User: Here is the target, a TPR repeat-containing protein from Amycolatopsis: MTSVEREAARLEDLLRADPANTAAALDLAQLSLLPLRDDEEADRLALDVLVREPGQPRAVLLHSYVCLHYWLLDENIAEAAAMLAGVIDRGEELGAAPMLLDQARRRLDPKLPPDIALLRLSVSAEPAWVLNHQRLAWALHAAGDDAGARREYEAATASVLDASVELDPVTESFHDCFTGRTVTVDWLIKDRERVLGR

And here is the starting design, a 75-residue minibinder: MKKFNKFIARHLQYLAYKYGSEDLQEMADDLFENYSEDKAKELIRRFLEEVKGSKYYLDILESLYDVDIDLVDDF

Where do they meet?

Reply: Binder helix 1 lies against the target's H69, Y70 and L72. Helix 4 faces the target's W138 and its arginines R106, R107 and R135, while helix 5 reaches its W187, K190 and R194. All structures and binding effects here are computed rather than measured, so they may be mistaken.

User: Taking the start as our reference, which direction does binding move with E to D at binder position 62?

Reply: Downward, in the prediction. Binder E62, on helix 4, forms salt bridges with the target's R106 and R135. Aspartate keeps R135 but loses R106, probably because it is one carbon shorter.

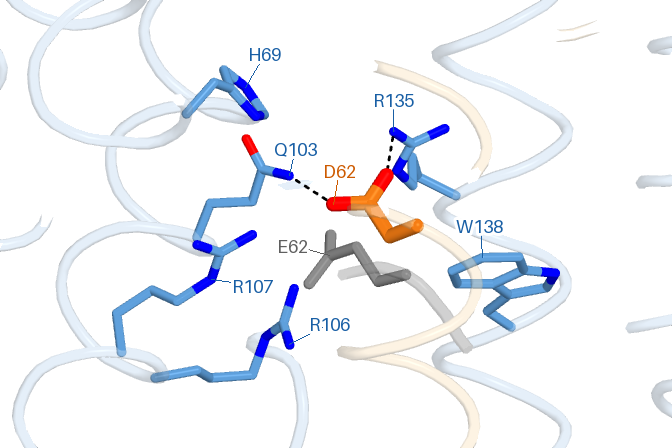
E to D at position 62 near target R106, R135 and W138, with the old side chain gray, the new one orange and target residues blue. In every panel, a dashed line is a polar contact in that particular model; the description keeps to bonds found in a majority of the models.

User: Tighter or looser after F to R at position 4, F to M at 7 and S to V at 63?

Reply: Tighter, as modelled, so this becomes the reference. The contacts don't explain why: R4 has no steady partner, M7 keeps the target's Y70 but loses its H69, and V63 gives up a hydrogen bond to target R107, which now pairs with binder E62 instead of D66. No single substitution can take the credit.

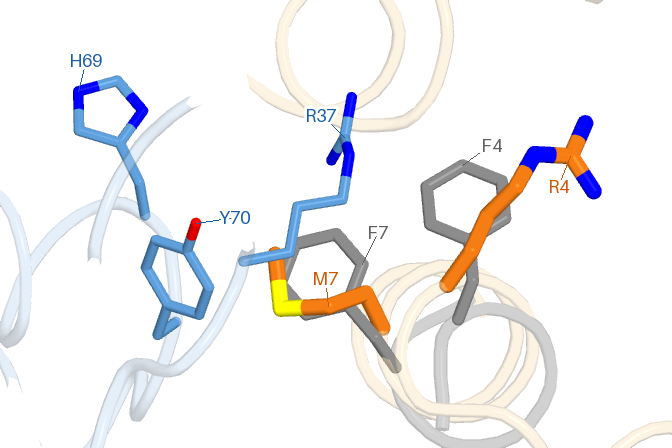
F to M at position 7 and F to R at 4, with target R37, H69 and Y70.

User: Do E to T at position 62, V to E at 63 and D to Y at 73 give the target a stronger partner?

Reply: No, a much weaker one is predicted. E63 pairs with target R107 and Y73 rests on target V183 and W187, but T62 forfeits three salt bridges to the target's arginines, plausibly the main cost.

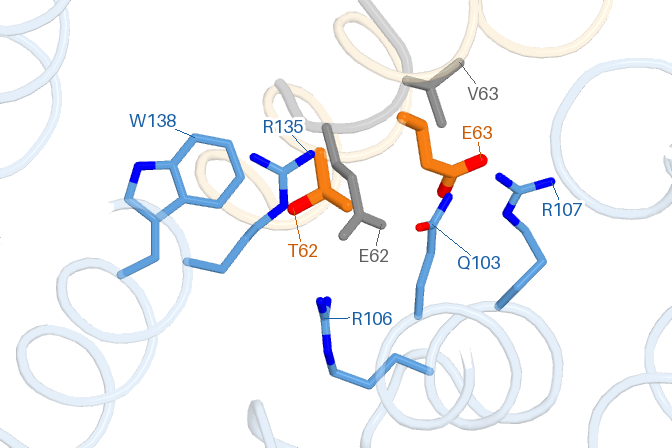
E to T at position 62 and V to E at 63, with target R106, R107 and R135.

User: Is binding enhanced by E to K at position 33?

Reply: No, predicted binding is essentially unaltered, and the reference stays. Neither side chain at this helix 2 position makes steady contact with the target, which likely makes the charge reversal harmless.

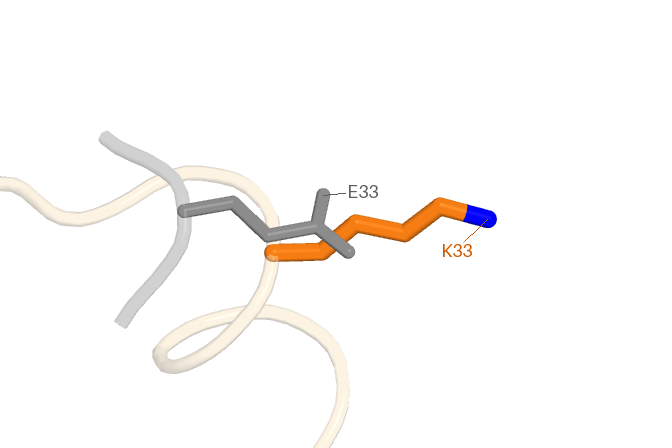
E to K at position 33, with no target residue close enough to draw.

User: Would H to N at position 11 leave binding unaffected?

Reply: No, it is expected to drop. Binder H11, on helix 1, hydrogen-bonds to the backbone of target H69 and leans on target L72. Asparagine keeps the bond but loses the packing, suggesting that the ring's surface matters.

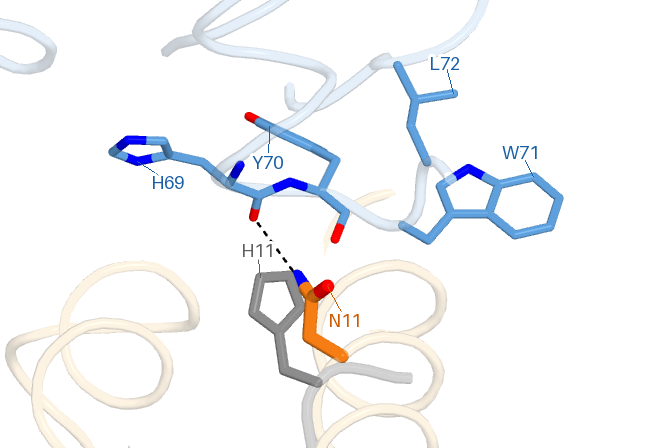
H to N at position 11, with target H69, Y70, W71 and L72.

User: Rate Y to F at position 56, L to Y at 58 and E to Y at 62: helps, hurts or neutral?

Reply: The combination hurts predicted binding badly. F56 still meets target P110, and Y58 still meets target W138 and V195. Y62 lies against the target's R135 and W138 but, being uncharged, forms no salt bridges, the likeliest problem.

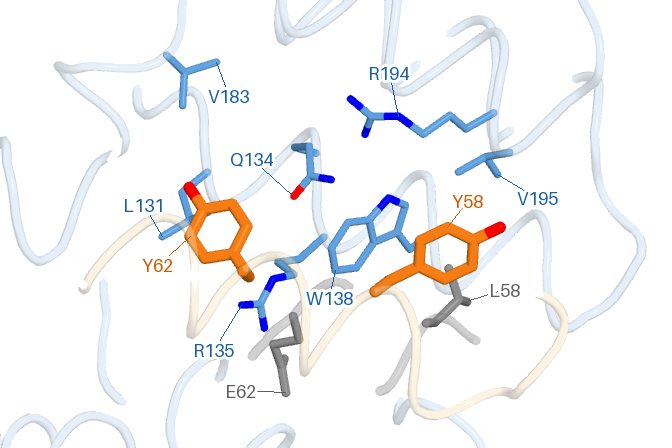
E to Y at position 62 and L to Y at 58, with target R135, W138 and V195.

User: Which way does binding go with Y to H at position 65?

Reply: Downward, by the calculation. Binder Y65, on helix 4, sits against the target's W138 and W187 and hydrogen-bonds to its D191 and R194. Histidine retains only W187, apparently lacking the reach to span this patch.

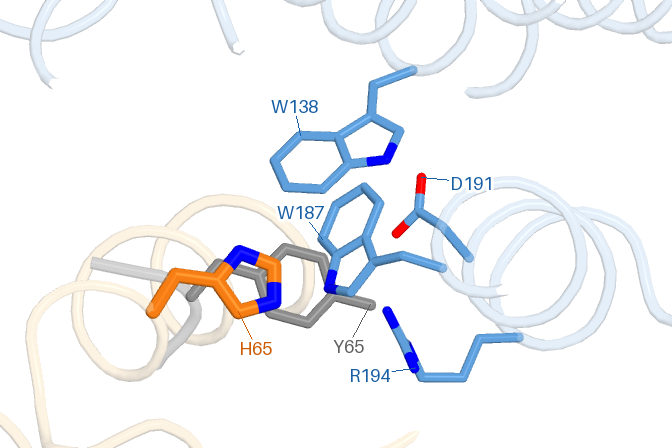
Y to H at position 65, with target W138, W187, D191 and R194.

User: Tighter or looser after V to L at position 72?

Reply: Tighter in the model, and the substitution is carried forward. Valine on helix 5 only grazes target R194, whereas leucine comes with a backbone hydrogen bond to it. Binder K18 also pairs with target D74. Since leucine's side chain cannot hydrogen-bond, it may help by positioning the chain.

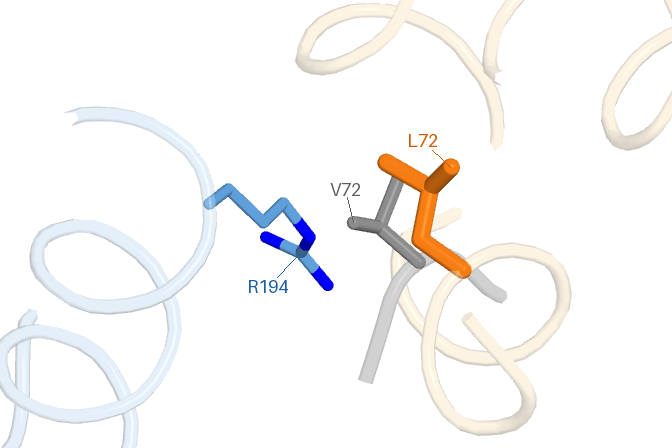
V to L at position 72, with target R194.

User: Does the target get a stronger partner from H to N at position 11, D to A at 59 and L to F at 71?

Reply: No, a far weaker one is expected. N11 retains both of histidine's contacts here, and position 71 has no steady partner either way. A59 loses the salt bridge to target R106, and binder E62 loses target R107, so weaker charge pairing may contribute.

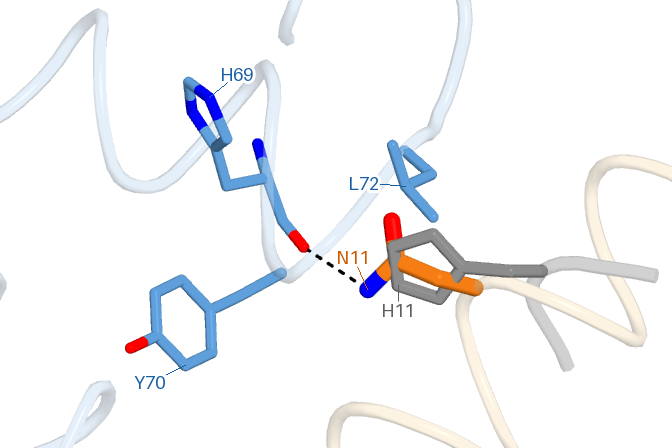
H to N at position 11, with target H69, Y70 and L72.

User: Is binding enhanced by M to F at position 7, H to T at 11 and Y to V at 56?

Reply: No, modelled binding is diminished. F7 regains target H69, but T11 loses the hydrogen bond to that residue's backbone, and the small V56 hardly reaches target P110. Either loss could matter.

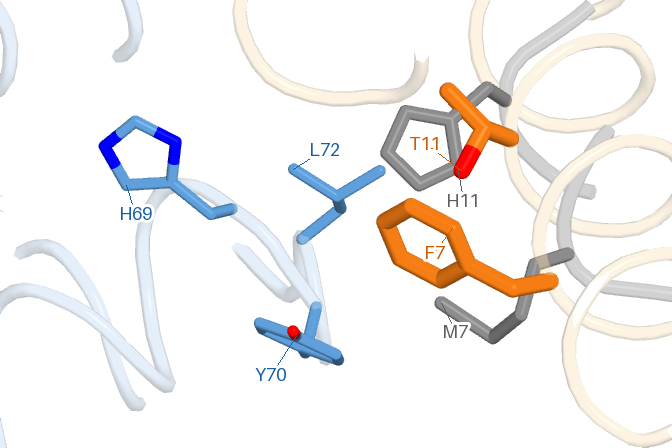
H to T at position 11 and M to F at 7, with target H69, Y70 and L72.

User: Is binding unaffected by L to R at position 61, E to I at 62 and Y to A at 65?

Reply: No, it is predicted to fall sharply. R61 puts a positive charge beside target R194, where leucine used to nestle. I62 has no salt bridges, and A65 loses all of tyrosine's contacts. Their separate costs cannot be untangled.

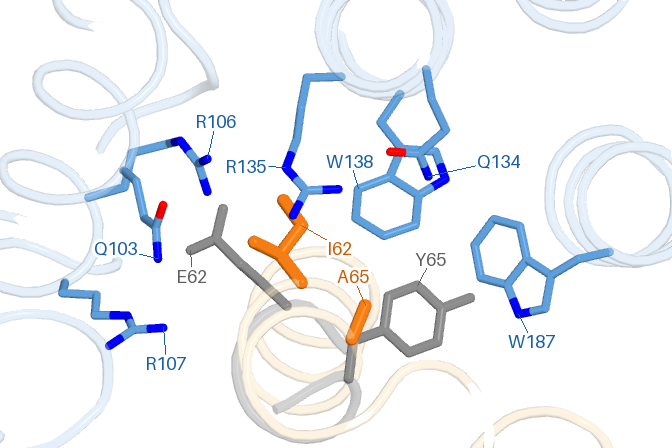
E to I at position 62 and Y to A at 65, with target R106, R135, W138 and W187.

User: How would you rate D to W at position 73?

Reply: Neutral, as computed, so the reference keeps aspartate. Tryptophan adds contact with target D186 and preserves the hydrogen bond to target K190. That bond uses the binder's backbone, which may explain the tolerance.

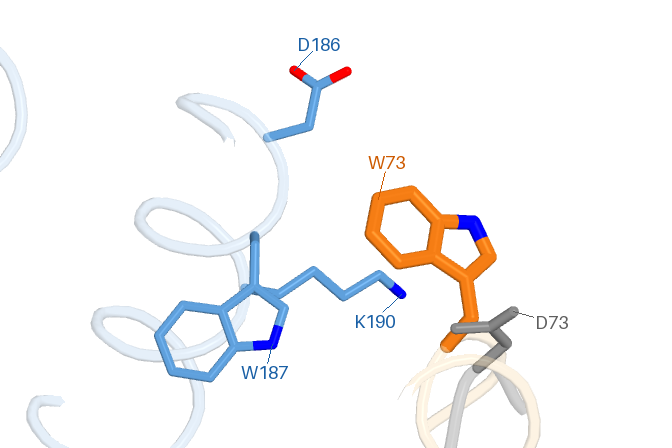
D to W at position 73, with target D186, W187 and K190.

User: Where does binding move with L to D at position 58, L to W at 61 and E to D at 62?

Reply: Steeply downward, the model predicts. D58 largely leaves the target's nonpolar W138 and V195, W61 loses target W138, and D62 again misses target R106. Both nonpolar packing and charge pairing seem to suffer.

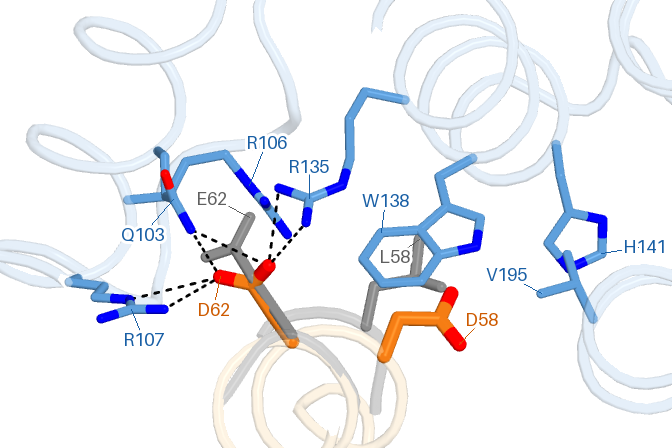
E to D at position 62 and L to D at 58, with target R106, W138 and V195.

User: Tighter or looser after K to R at position 18, Y to A at 65 and D to Y at 66?

Reply: Looser, in the prediction. R18 keeps lysine's bonds to target D74 and R107. However, A65 mostly vacates the patch at the target's tryptophans, and Y66 touches the target's own Y65 and H69 without aspartate's hydrogen bond to H69. Those losses probably outweigh the new packing.

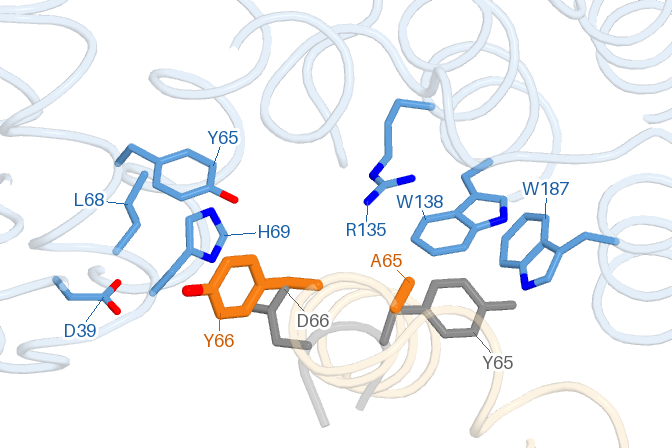
D to Y at position 66 and Y to A at 65, with target Y65, H69, W138 and W187.

User: Do R to Y at position 10, Y to W at 56 and E to Y at 62 make a stronger partner?

Reply: No, a much weaker one, as modelled. Y10 settles against the target's W71 and L72, W56 adds its K111, and Y62 hydrogen-bonds to its R106. Yet the salt bridges at position 62 vanish, and extra aromatic contact appears to be no replacement.

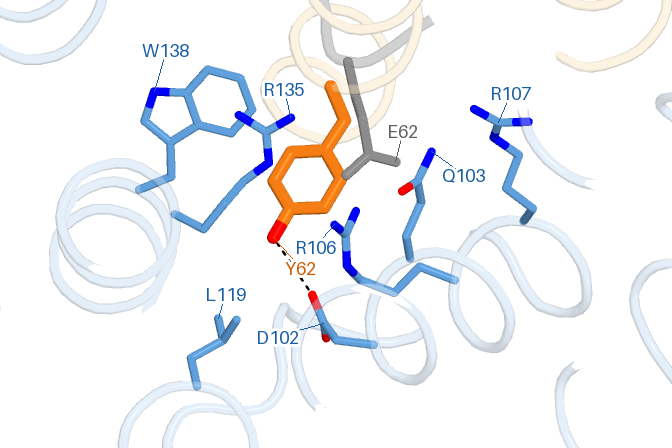
E to Y at position 62, with target Q103, R106, R135 and W138.

User: Does L to M at position 72 enhance binding?

Reply: No, it is predicted to be essentially unchanged, so leucine stays. Methionine loses the backbone hydrogen bond to target R194, but binder F75 forms one instead, perhaps compensating.

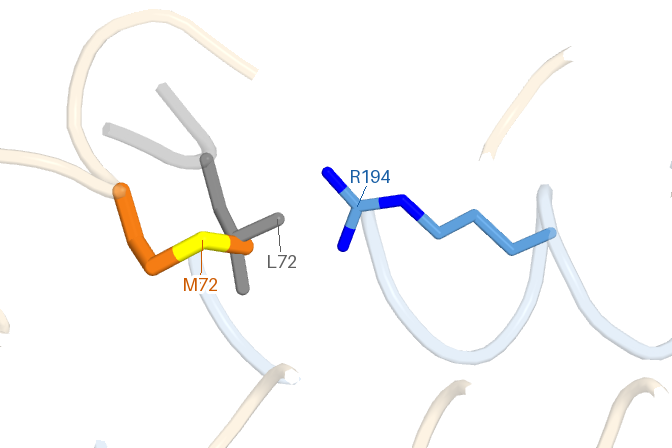
L to M at position 72, with target R194.

User: Would I to P at position 69 leave binding unaffected?

Reply: No, it is expected to rise, making this the reference. Isoleucine here on helix 5 has no steady contact in the preceding reference, whereas proline rests on target W187 and hydrogen-bonds to it through the backbone. Binder Y65 also gains the target's L131 and V183. Proline's rigid ring may hold this stretch in place, even though binder K3, K18 and E62 each lose a salt bridge.

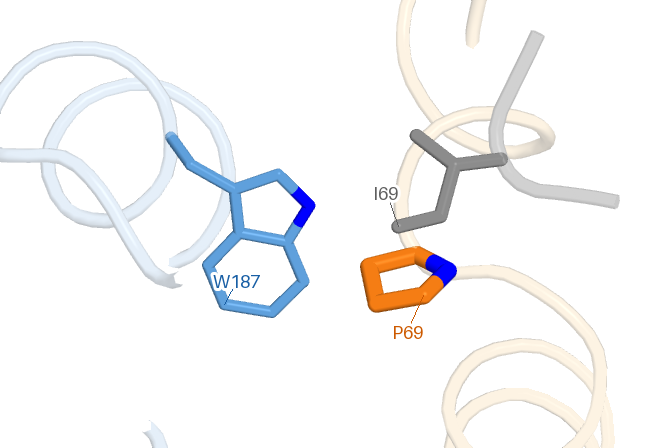
I to P at position 69, with target W187.

User: On this reference, does H to N at position 11 help, hurt or do neither?

Reply: It hurts greatly in the prediction. This time asparagine keeps target L72 but loses the hydrogen bond to the backbone of target H69. Histidine seems to hold both more reliably.

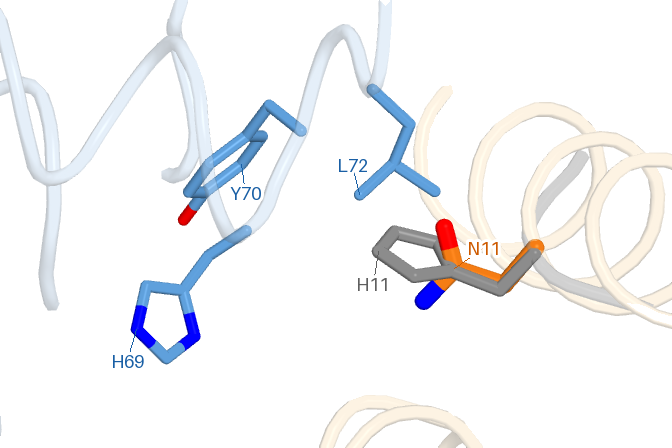
H to N at position 11, with target H69, Y70 and L72.

User: Which design comes out best overall?

Reply: The one carrying R4, M7, V63, P69 and L72, which has a confidently modelled interface and is predicted to bind far better than the start: MKKRNKMIARHLQYLAYKYGSEDLQEMADDLFENYSEDKAKELIRRFLEEVKGSKYYLDILEVLYDVDPDLLDDF

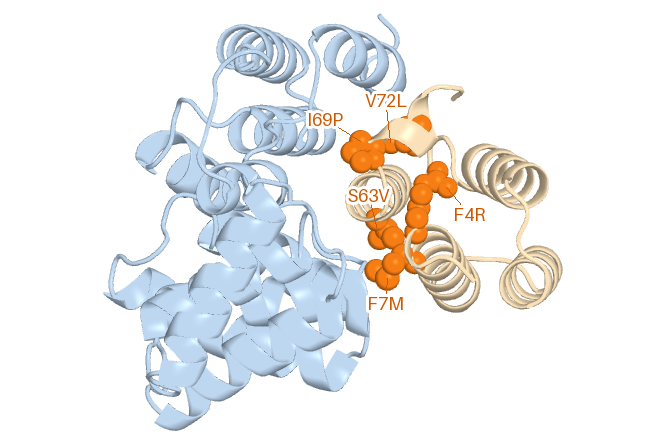
The final complex, with the target pale blue, the binder pale orange and side chains that differ from the start as orange spheres.

User: So what does this target want from a binder?

Reply: The predictions favor glutamate at binder position 62, long and negative enough to bridge the target's R106 and R135. They favor tyrosine at 65, large enough to reach beyond target W187, and histidine at 11, which combines a hydrogen bond with packing. Proline at 69 suits target W187, and leucine or methionine at 72 works near target R194. Positions 33 and 73 tolerate the substitutions tried.

Evidence from combined substitutions is less certain, but supports leucines at 58 and 61 against target W138, and aspartates at 59 and 66 near target R106 and H69. Avoid shortening or neutralizing the side chain at 62, shrinking those at 11 or 65, and probably placing charges at 58 or 61.